# A nanobody interface on a DUF2017 family protein

The target is a DUF2017 family protein from an Acidimicrobiia bacterium: MRRPFKSHREGISVRLSEIERQFLAGLPELLEAVDRAPDDPAHARLHVEAYPDDPEAQRDMTEYSGSQLAEARDADRQRFLASLDRPVLDREEAQAWLTVLGDARLALAARLGITEPGWETANEEDPERITLGFLSFLQDQLVDVLMDQL

The starting binder is a 125-residue nanobody: EVQLQASGGGFVQPGGSLRLSCAASGYTGLYYAIGWFRQAPGKEREFVSAINLGSSGTTYYADSVKGRFTISRDNSKNTVYLQMNSLRAEDTATYYCAPLFAFFDRYSPHGYGYWGQGTQVTVSS

Here is the predicted structure of the unmutated complex.
Amino acid sequence: MRRPFKSHREGISVRLSEIERQFLAGLPELLEAVDRAPDDPAHARLHVEAYPDDPEAQRDMTEYSGSQLAEARDADRQRFLASLDRPVLDREEAQAWLTVLGDARLALAARLGITEPGWETANEEDPERITLGFLSFLQDQLVDVLMDQL
Amino acid sequence: EVQLQASGGGFVQPGGSLRLSCAASGYTGLYYAIGWFRQAPGKEREFVSAINLGSSGTTYYADSVKGRFTISRDNSKNTVYLQMNSLRAEDTATYYCAPLFAFFDRYSPHGYGYWGQGTQVTVSS
């Protein structure tokens, strides 16, 4: 794969094909659909319960913190989407990208029944596993560039 | 880079037939299926048909076209076809083909990638 991210004087430069950008543009809507679907295996992966053995305590926690978490996820997704066509990301945009890529990877791995998804999956002919590998690669490359700038 | 080009549109009378072609170049492994959508002026794009690219070759149809339209593929020519029979005035639209990304809903245009220029189908007496 080509290098999708490079250090830039004003942030992180992005080099993605139009097809890759169109795929990424769909991720916020895919994640929002997961949020609305409690029976989707991806939902539980993104909405870890604090009190799995105490339904009343869990209900209270969900009521207390649920809207704050939903607002934070929406803010990250909006920043990701608004910056998708930018040639250079600032730090806040890069962090939003890491969050969205990470959430998408977790959600899609859950749908495949993978508890610890990795880019070393052997079946490169499977479009779903190729997609997980692509998300993992982007996430790893963006982390590497961010770490080099510290 | 992937380019998908729809062709084969034209003018037909009600009850007539047309065969659309979707030729692909520059395939990527991110695609799960090829789909056909159509758009009439002033309306949103709507799903028509899709075919999975995997070994299953499973086909999907909108209710409005079931029994009249048939989707198929020829892997040797890297081409997907849409055979449209018993055409009606309400089938008049620009028809587009596009690749579907894995994990996305095949019935929604939001899950489809590159949208090339479409091909016009006009059904009129």

The site is largely helical. At the start, binder V2, Y31 and F101 surround target I19, while binder F103 and F104 cover a mostly nonpolar surface that includes target F23, L30, L108 and L112. Numbering runs sequentially along each chain, without an antibody scheme. All structures and effects here are computed, and none is measured. Each variant is built on, and compared with, the best design so far, called the reference.

## CDR3 along the Q22 helix

With G113R, predicted binding improves greatly. Glycine in this CDR3 position only grazes target Q22, whereas arginine forms a salt bridge with target D85. Binder P99 also gains contact with target I19, and binder Y114 with target R21 and Q22. The long, positive side chain plausibly anchors the loop and seats its neighbours. This variant becomes the reference.

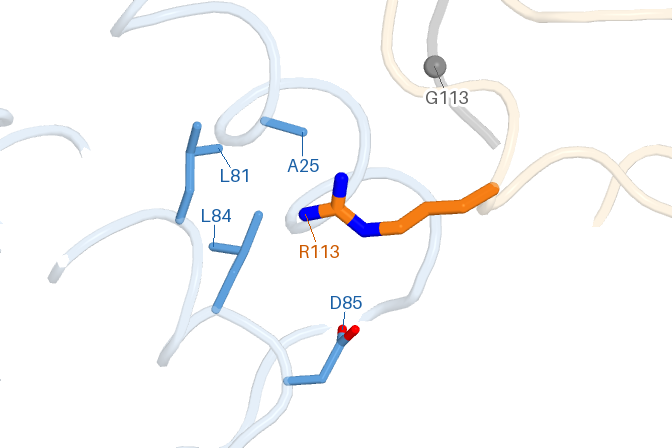
G113R near target A25, L81, L84 and D85, with the old side chain in gray, the new in orange and target residues in blue. These views use one predicted model apiece and draw its polar contacts as dashes; the text counts only contacts that most of the models share.

After H110M/Y114K, the binder is expected to bind far more loosely. Binder H110 hydrogen-bonds to the target backbone at Q22, F23 and G26, while methionine merely rests against target E29. Binder Y114 lies across target R21, Q22, A25 and L84 and hydrogen-bonds to D85, but lysine retains only Q22. Either loss could be responsible, and the pair is discarded.

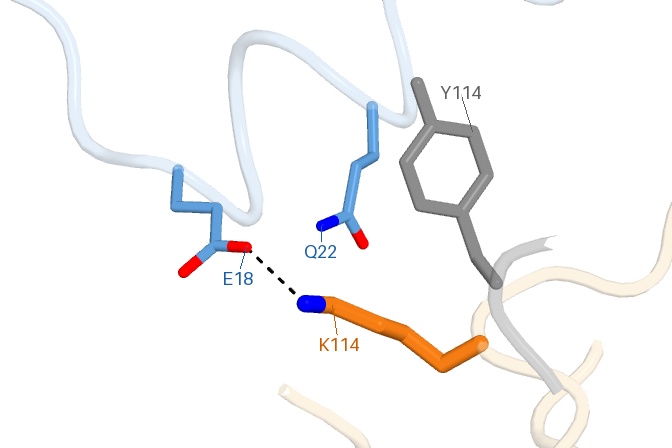
Y114K with target E18 and Q22.

The Y107G variant is predicted to bind the target worse and is set aside. Neither residue at this CDR3 position touches the target steadily, so the contacts do not explain the result. Glycine may leave the loop too flexible.

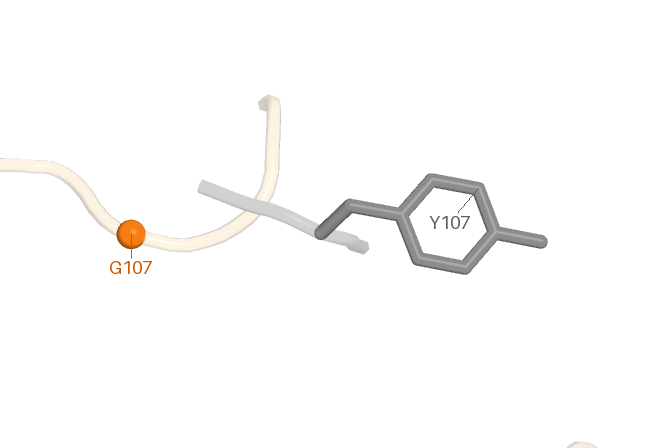
Y107G, with no target residue near enough to draw.

## CDR1 and the surface from I19 to F134

The modelled outcome of Y31F is a less stable complex. Phenylalanine still lies against target I19, but the pose shifts: binder R113 loses its salt bridge, P99 leaves target I19 and Y114 leaves target R21. The hydroxyl of this CDR1 tyrosine may help orient the binder, although it has no evident partner on the target. Y31 stays.

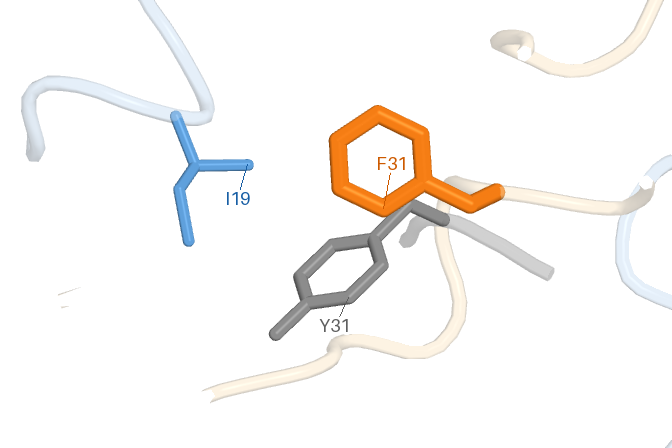
Y31F beside target I19.

Between the reference and the G29W/L53I variant, the better predicted binder is the variant. In CDR1, glycine barely reaches target P127 and I130, whereas tryptophan lays its broad ring against I130 and F134. Binder L30 also gains target F23, and binder E1 hydrogen-bonds to the backbone of target E18. Position 53, in CDR2, makes no steady contact with either side chain. Nonpolar burial by W29 is thus the likelier cause, though it is not tested alone. Both replacements join G113R in the reference.

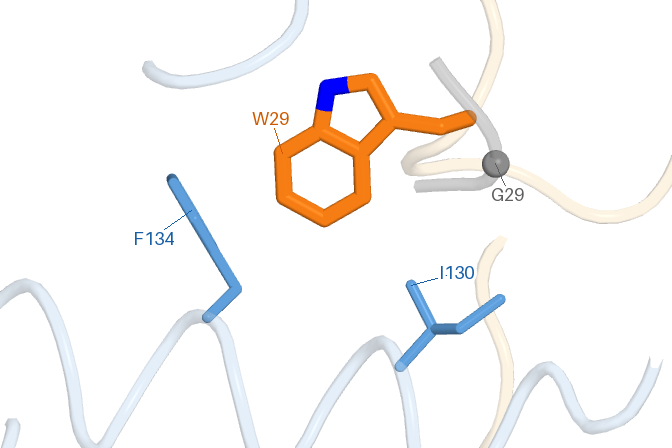
G29W against target I130 and F134.

## The central contacts of CDR3 and CDR1

For F103P/R113W, predicted affinity falls sharply, and no reliable pose emerges. In the reference, binder F103 fits among target L108, R111, L112, E128 and T131, while binder R113 pairs with target D85 and hydrogen-bonds to Q22 and the L81 backbone. Proline shortens the reach and constrains the loop, and tryptophan removes the charge. Their shares of the loss cannot be separated, and neither is kept.

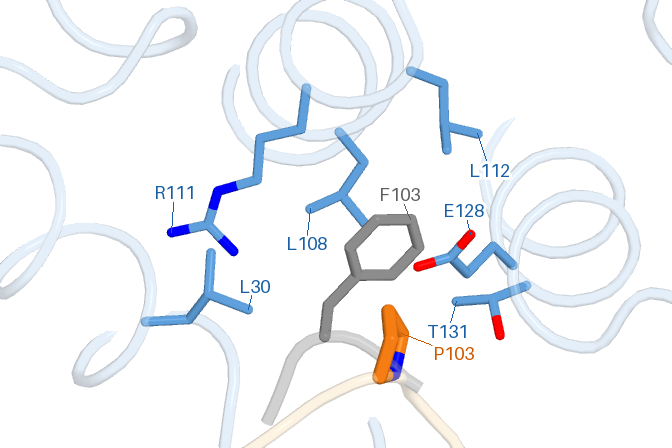
F103P overlaid on the reference pose, near target L108, R111, L112, E128 and T131.

With F101V, computed binding weakens greatly, and the binder again lacks a dependable placement. The ring of binder F101 spans target I19, Q22 and F23. Valine is also nonpolar but probably too short to bridge them, so F101 remains.

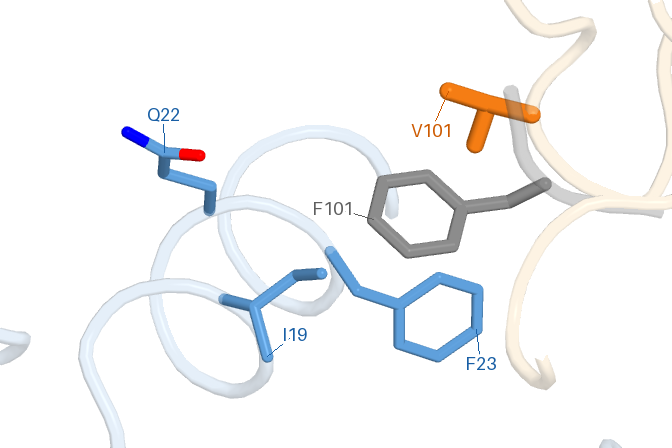
F101V with target I19, Q22 and F23.

After L30H, the binder is predicted to bind more loosely. The CDR1 leucine touches target E20, F23 and F134. Histidine adds a hydrogen bond to E20 but gives up F23, and binder P99 slips off target I19. The new bond apparently does not repay putting a polar ring in largely nonpolar surroundings, and leucine is retained.

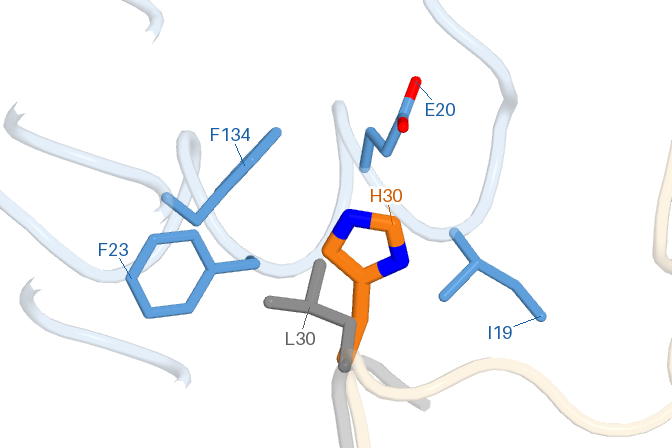
L30H among target I19, E20, F23 and F134.

The A102S/F103V variant is modelled as binding far worse, with no trustworthy pose, and is dropped. Binder A102 normally sits against target P127 and E128, next to the F103 pocket. Serine adds polarity to that contact, and valine is shorter than phenylalanine and branches close to the backbone. Either change, or both, could unseat the loop.

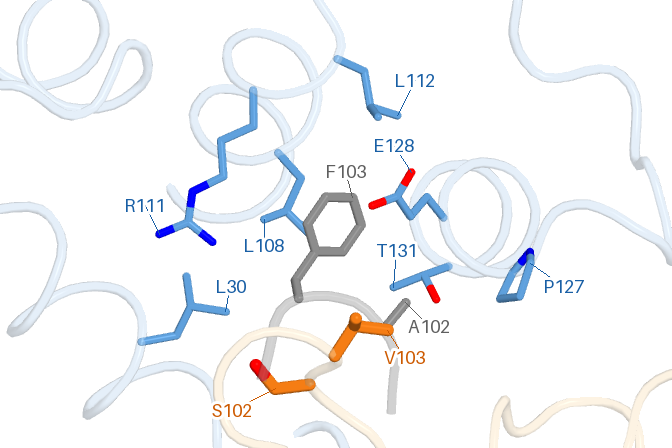
A102S/F103V overlaid on the reference pose, near target L108, L112, P127, E128 and T131.

The predicted outcome of P99V is a strongly destabilized complex. Proline, at the base of CDR3, contacts target I19, whereas valine has no steady target contact. Binder E1 also loses target S17 and E18, and binder L30 moves from target F23 to I19. Proline probably contributes backbone rigidity as well as packing, and it stays.

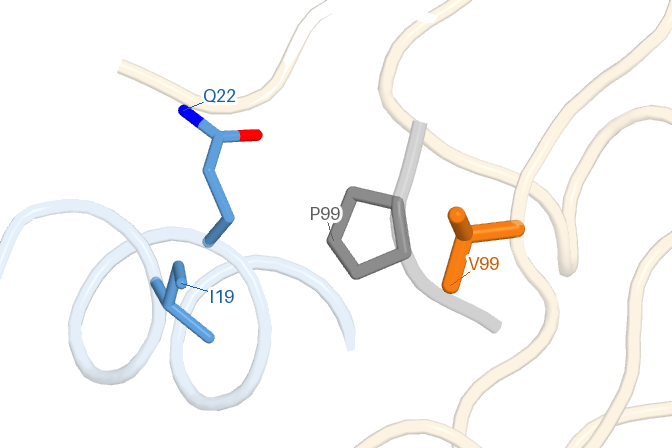
P99V near target I19 and Q22.

## The flanks of the Q22 helix

Of the reference and the F104L/Y114F variant, the reference is by far the better predicted binder and is kept. Leucine at binder position 104 holds target F23, G26 and L30 but misses L27. Phenylalanine at 114 preserves much of the tyrosine's packing but loses target E18 and, lacking a hydroxyl, the hydrogen bond to D85. Binder F103 also drifts from target L112 and E128 toward F23, L27 and L30. Two conservative changes thus disturb several contacts, and neither can be blamed alone.

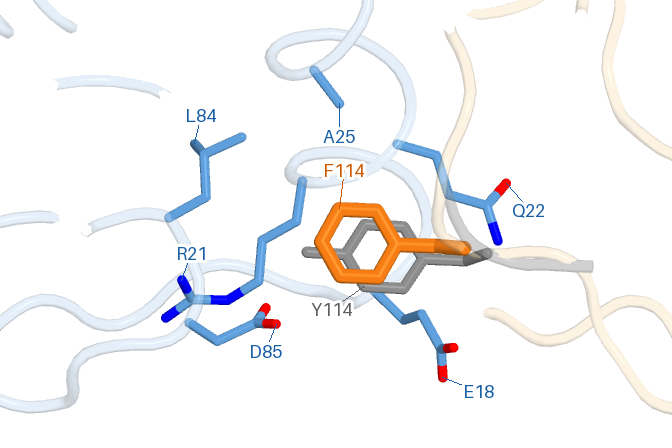
Y114F with target E18, R21, Q22, A25, L84 and D85.

For G111D/Y114K, expected affinity is much lower, and the pose becomes uncertain. Binder G111 makes a backbone hydrogen bond to target E29, so aspartate would place one negative charge near another. Lysine again removes the ring at binder position 114, which may be damaging enough by itself. Neither replacement is adopted.

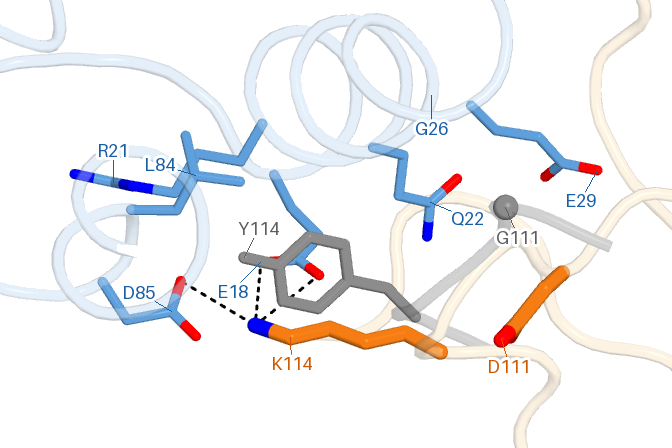
G111D/Y114K near target E18, R21, Q22, E29 and D85.

With Y31F, now on the reference containing W29 and I53, predicted binding weakens greatly. This time phenylalanine leaves target I19 and only brushes P127. Binder P99 also loses I19, and binder E1 loses target S17 and E18. Together with the earlier test, this supports an orienting role for the tyrosine, which is retained.

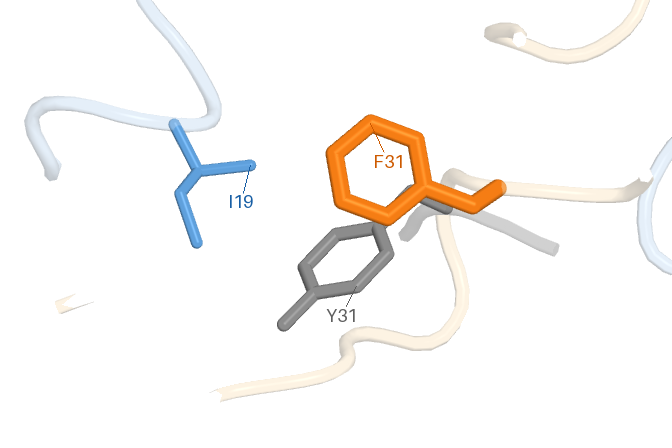
Y31F with target I19.

After H110K/R113K, the binder is expected to bind about as before, and the reference stands. Lysine at 113 preserves the salt bridge to target D85 and the backbone hydrogen bond to Q22, though not the contacts with L81 and L84. Binder H110 scarcely touches target E29 in this reference, whereas lysine rests against it, and binder G111 loses its bond to that residue. Positive charge may be what chiefly matters at 113, although K110 could be compensating.

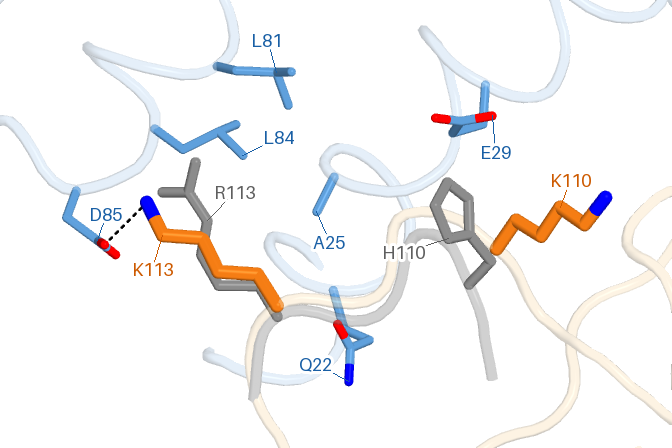
H110K/R113K near target Q22, E29, L81, L84 and D85.

The Y114S variant is predicted to bind far worse and is not kept. Serine hydrogen-bonds to target Q22 but cannot reproduce the tyrosine's packing on E18, R21 and D85 or its hydrogen bond to D85. Binder Y112 and R113 also lose contacts with Q22. This isolated replacement suggests that a hydroxyl is not enough without the ring that extends it and supports the neighbouring residues.

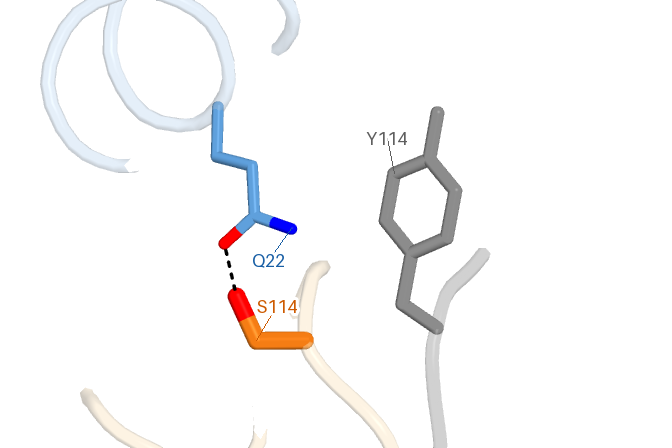
Y114S beside target Q22.

## The surface around F23

The computed outcome of L30I/F103Q is a complex of about unchanged stability. Isoleucine at binder position 30 keeps target E20 and F134 but not F23. Glutamine leaves the pocket by target L108 and L112, lies against G26, L27 and L30, and hydrogen-bonds to T131 and the F23 backbone. These bonds may offset the lost aromatic packing, an option unavailable to proline or valine. The reference is unchanged.

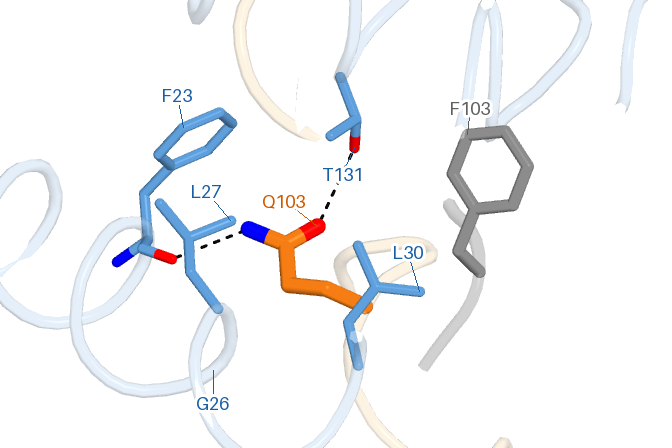
F103Q with target F23, G26, L27, L30 and T131.

## What the target asks of a binder

The best design overall is G29W/L53I/G113R, with a confidently modelled interface and much stronger predicted binding than the start: EVQLQASGGGFVQPGGSLRLSCAASGYTWLYYAIGWFRQAPGKEREFVSAINIGSSGTTYYADSVKGRFTISRDNSKNTVYLQMNSLRAEDTATYYCAPLFAFFDRYSPHGYRYWGQGTQVTVSS

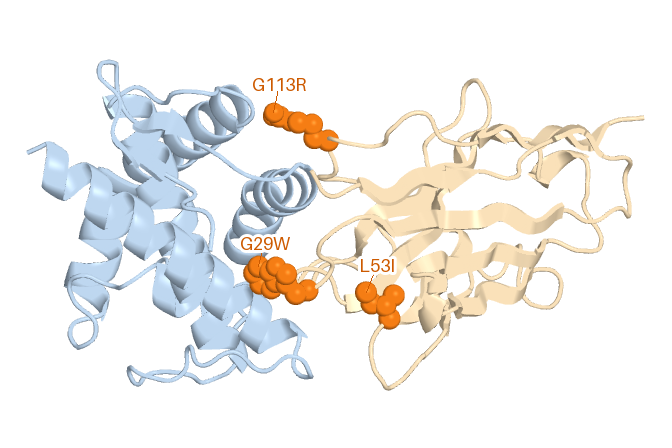
The final complex, with the target in pale blue, the binder in pale orange and side chains that differ from the start as orange spheres.

The predictions favor a positive side chain at binder position 113, facing target D85, beside a tyrosine at 114 that both packs and hydrogen-bonds. They favor surrounding target I19 with binder Y31, P99 and F101, and covering the nonpolar surface from target F23 to F134 with binder W29, F104 and an aliphatic residue at 30, although the evidence for W29 and F104 comes from paired replacements. Position 103 appears to need reach, supplied by phenylalanine or, alongside I30, by glutamine with different contacts.

They disfavor shrinking binder F101 or Y114, removing the Y31 hydroxyl, putting histidine at 30 and, less certainly, placing an acid near target E29. They also favor keeping residues that may shape CDR3, namely P99 and Y107, even though the latter makes no steady contact with the target.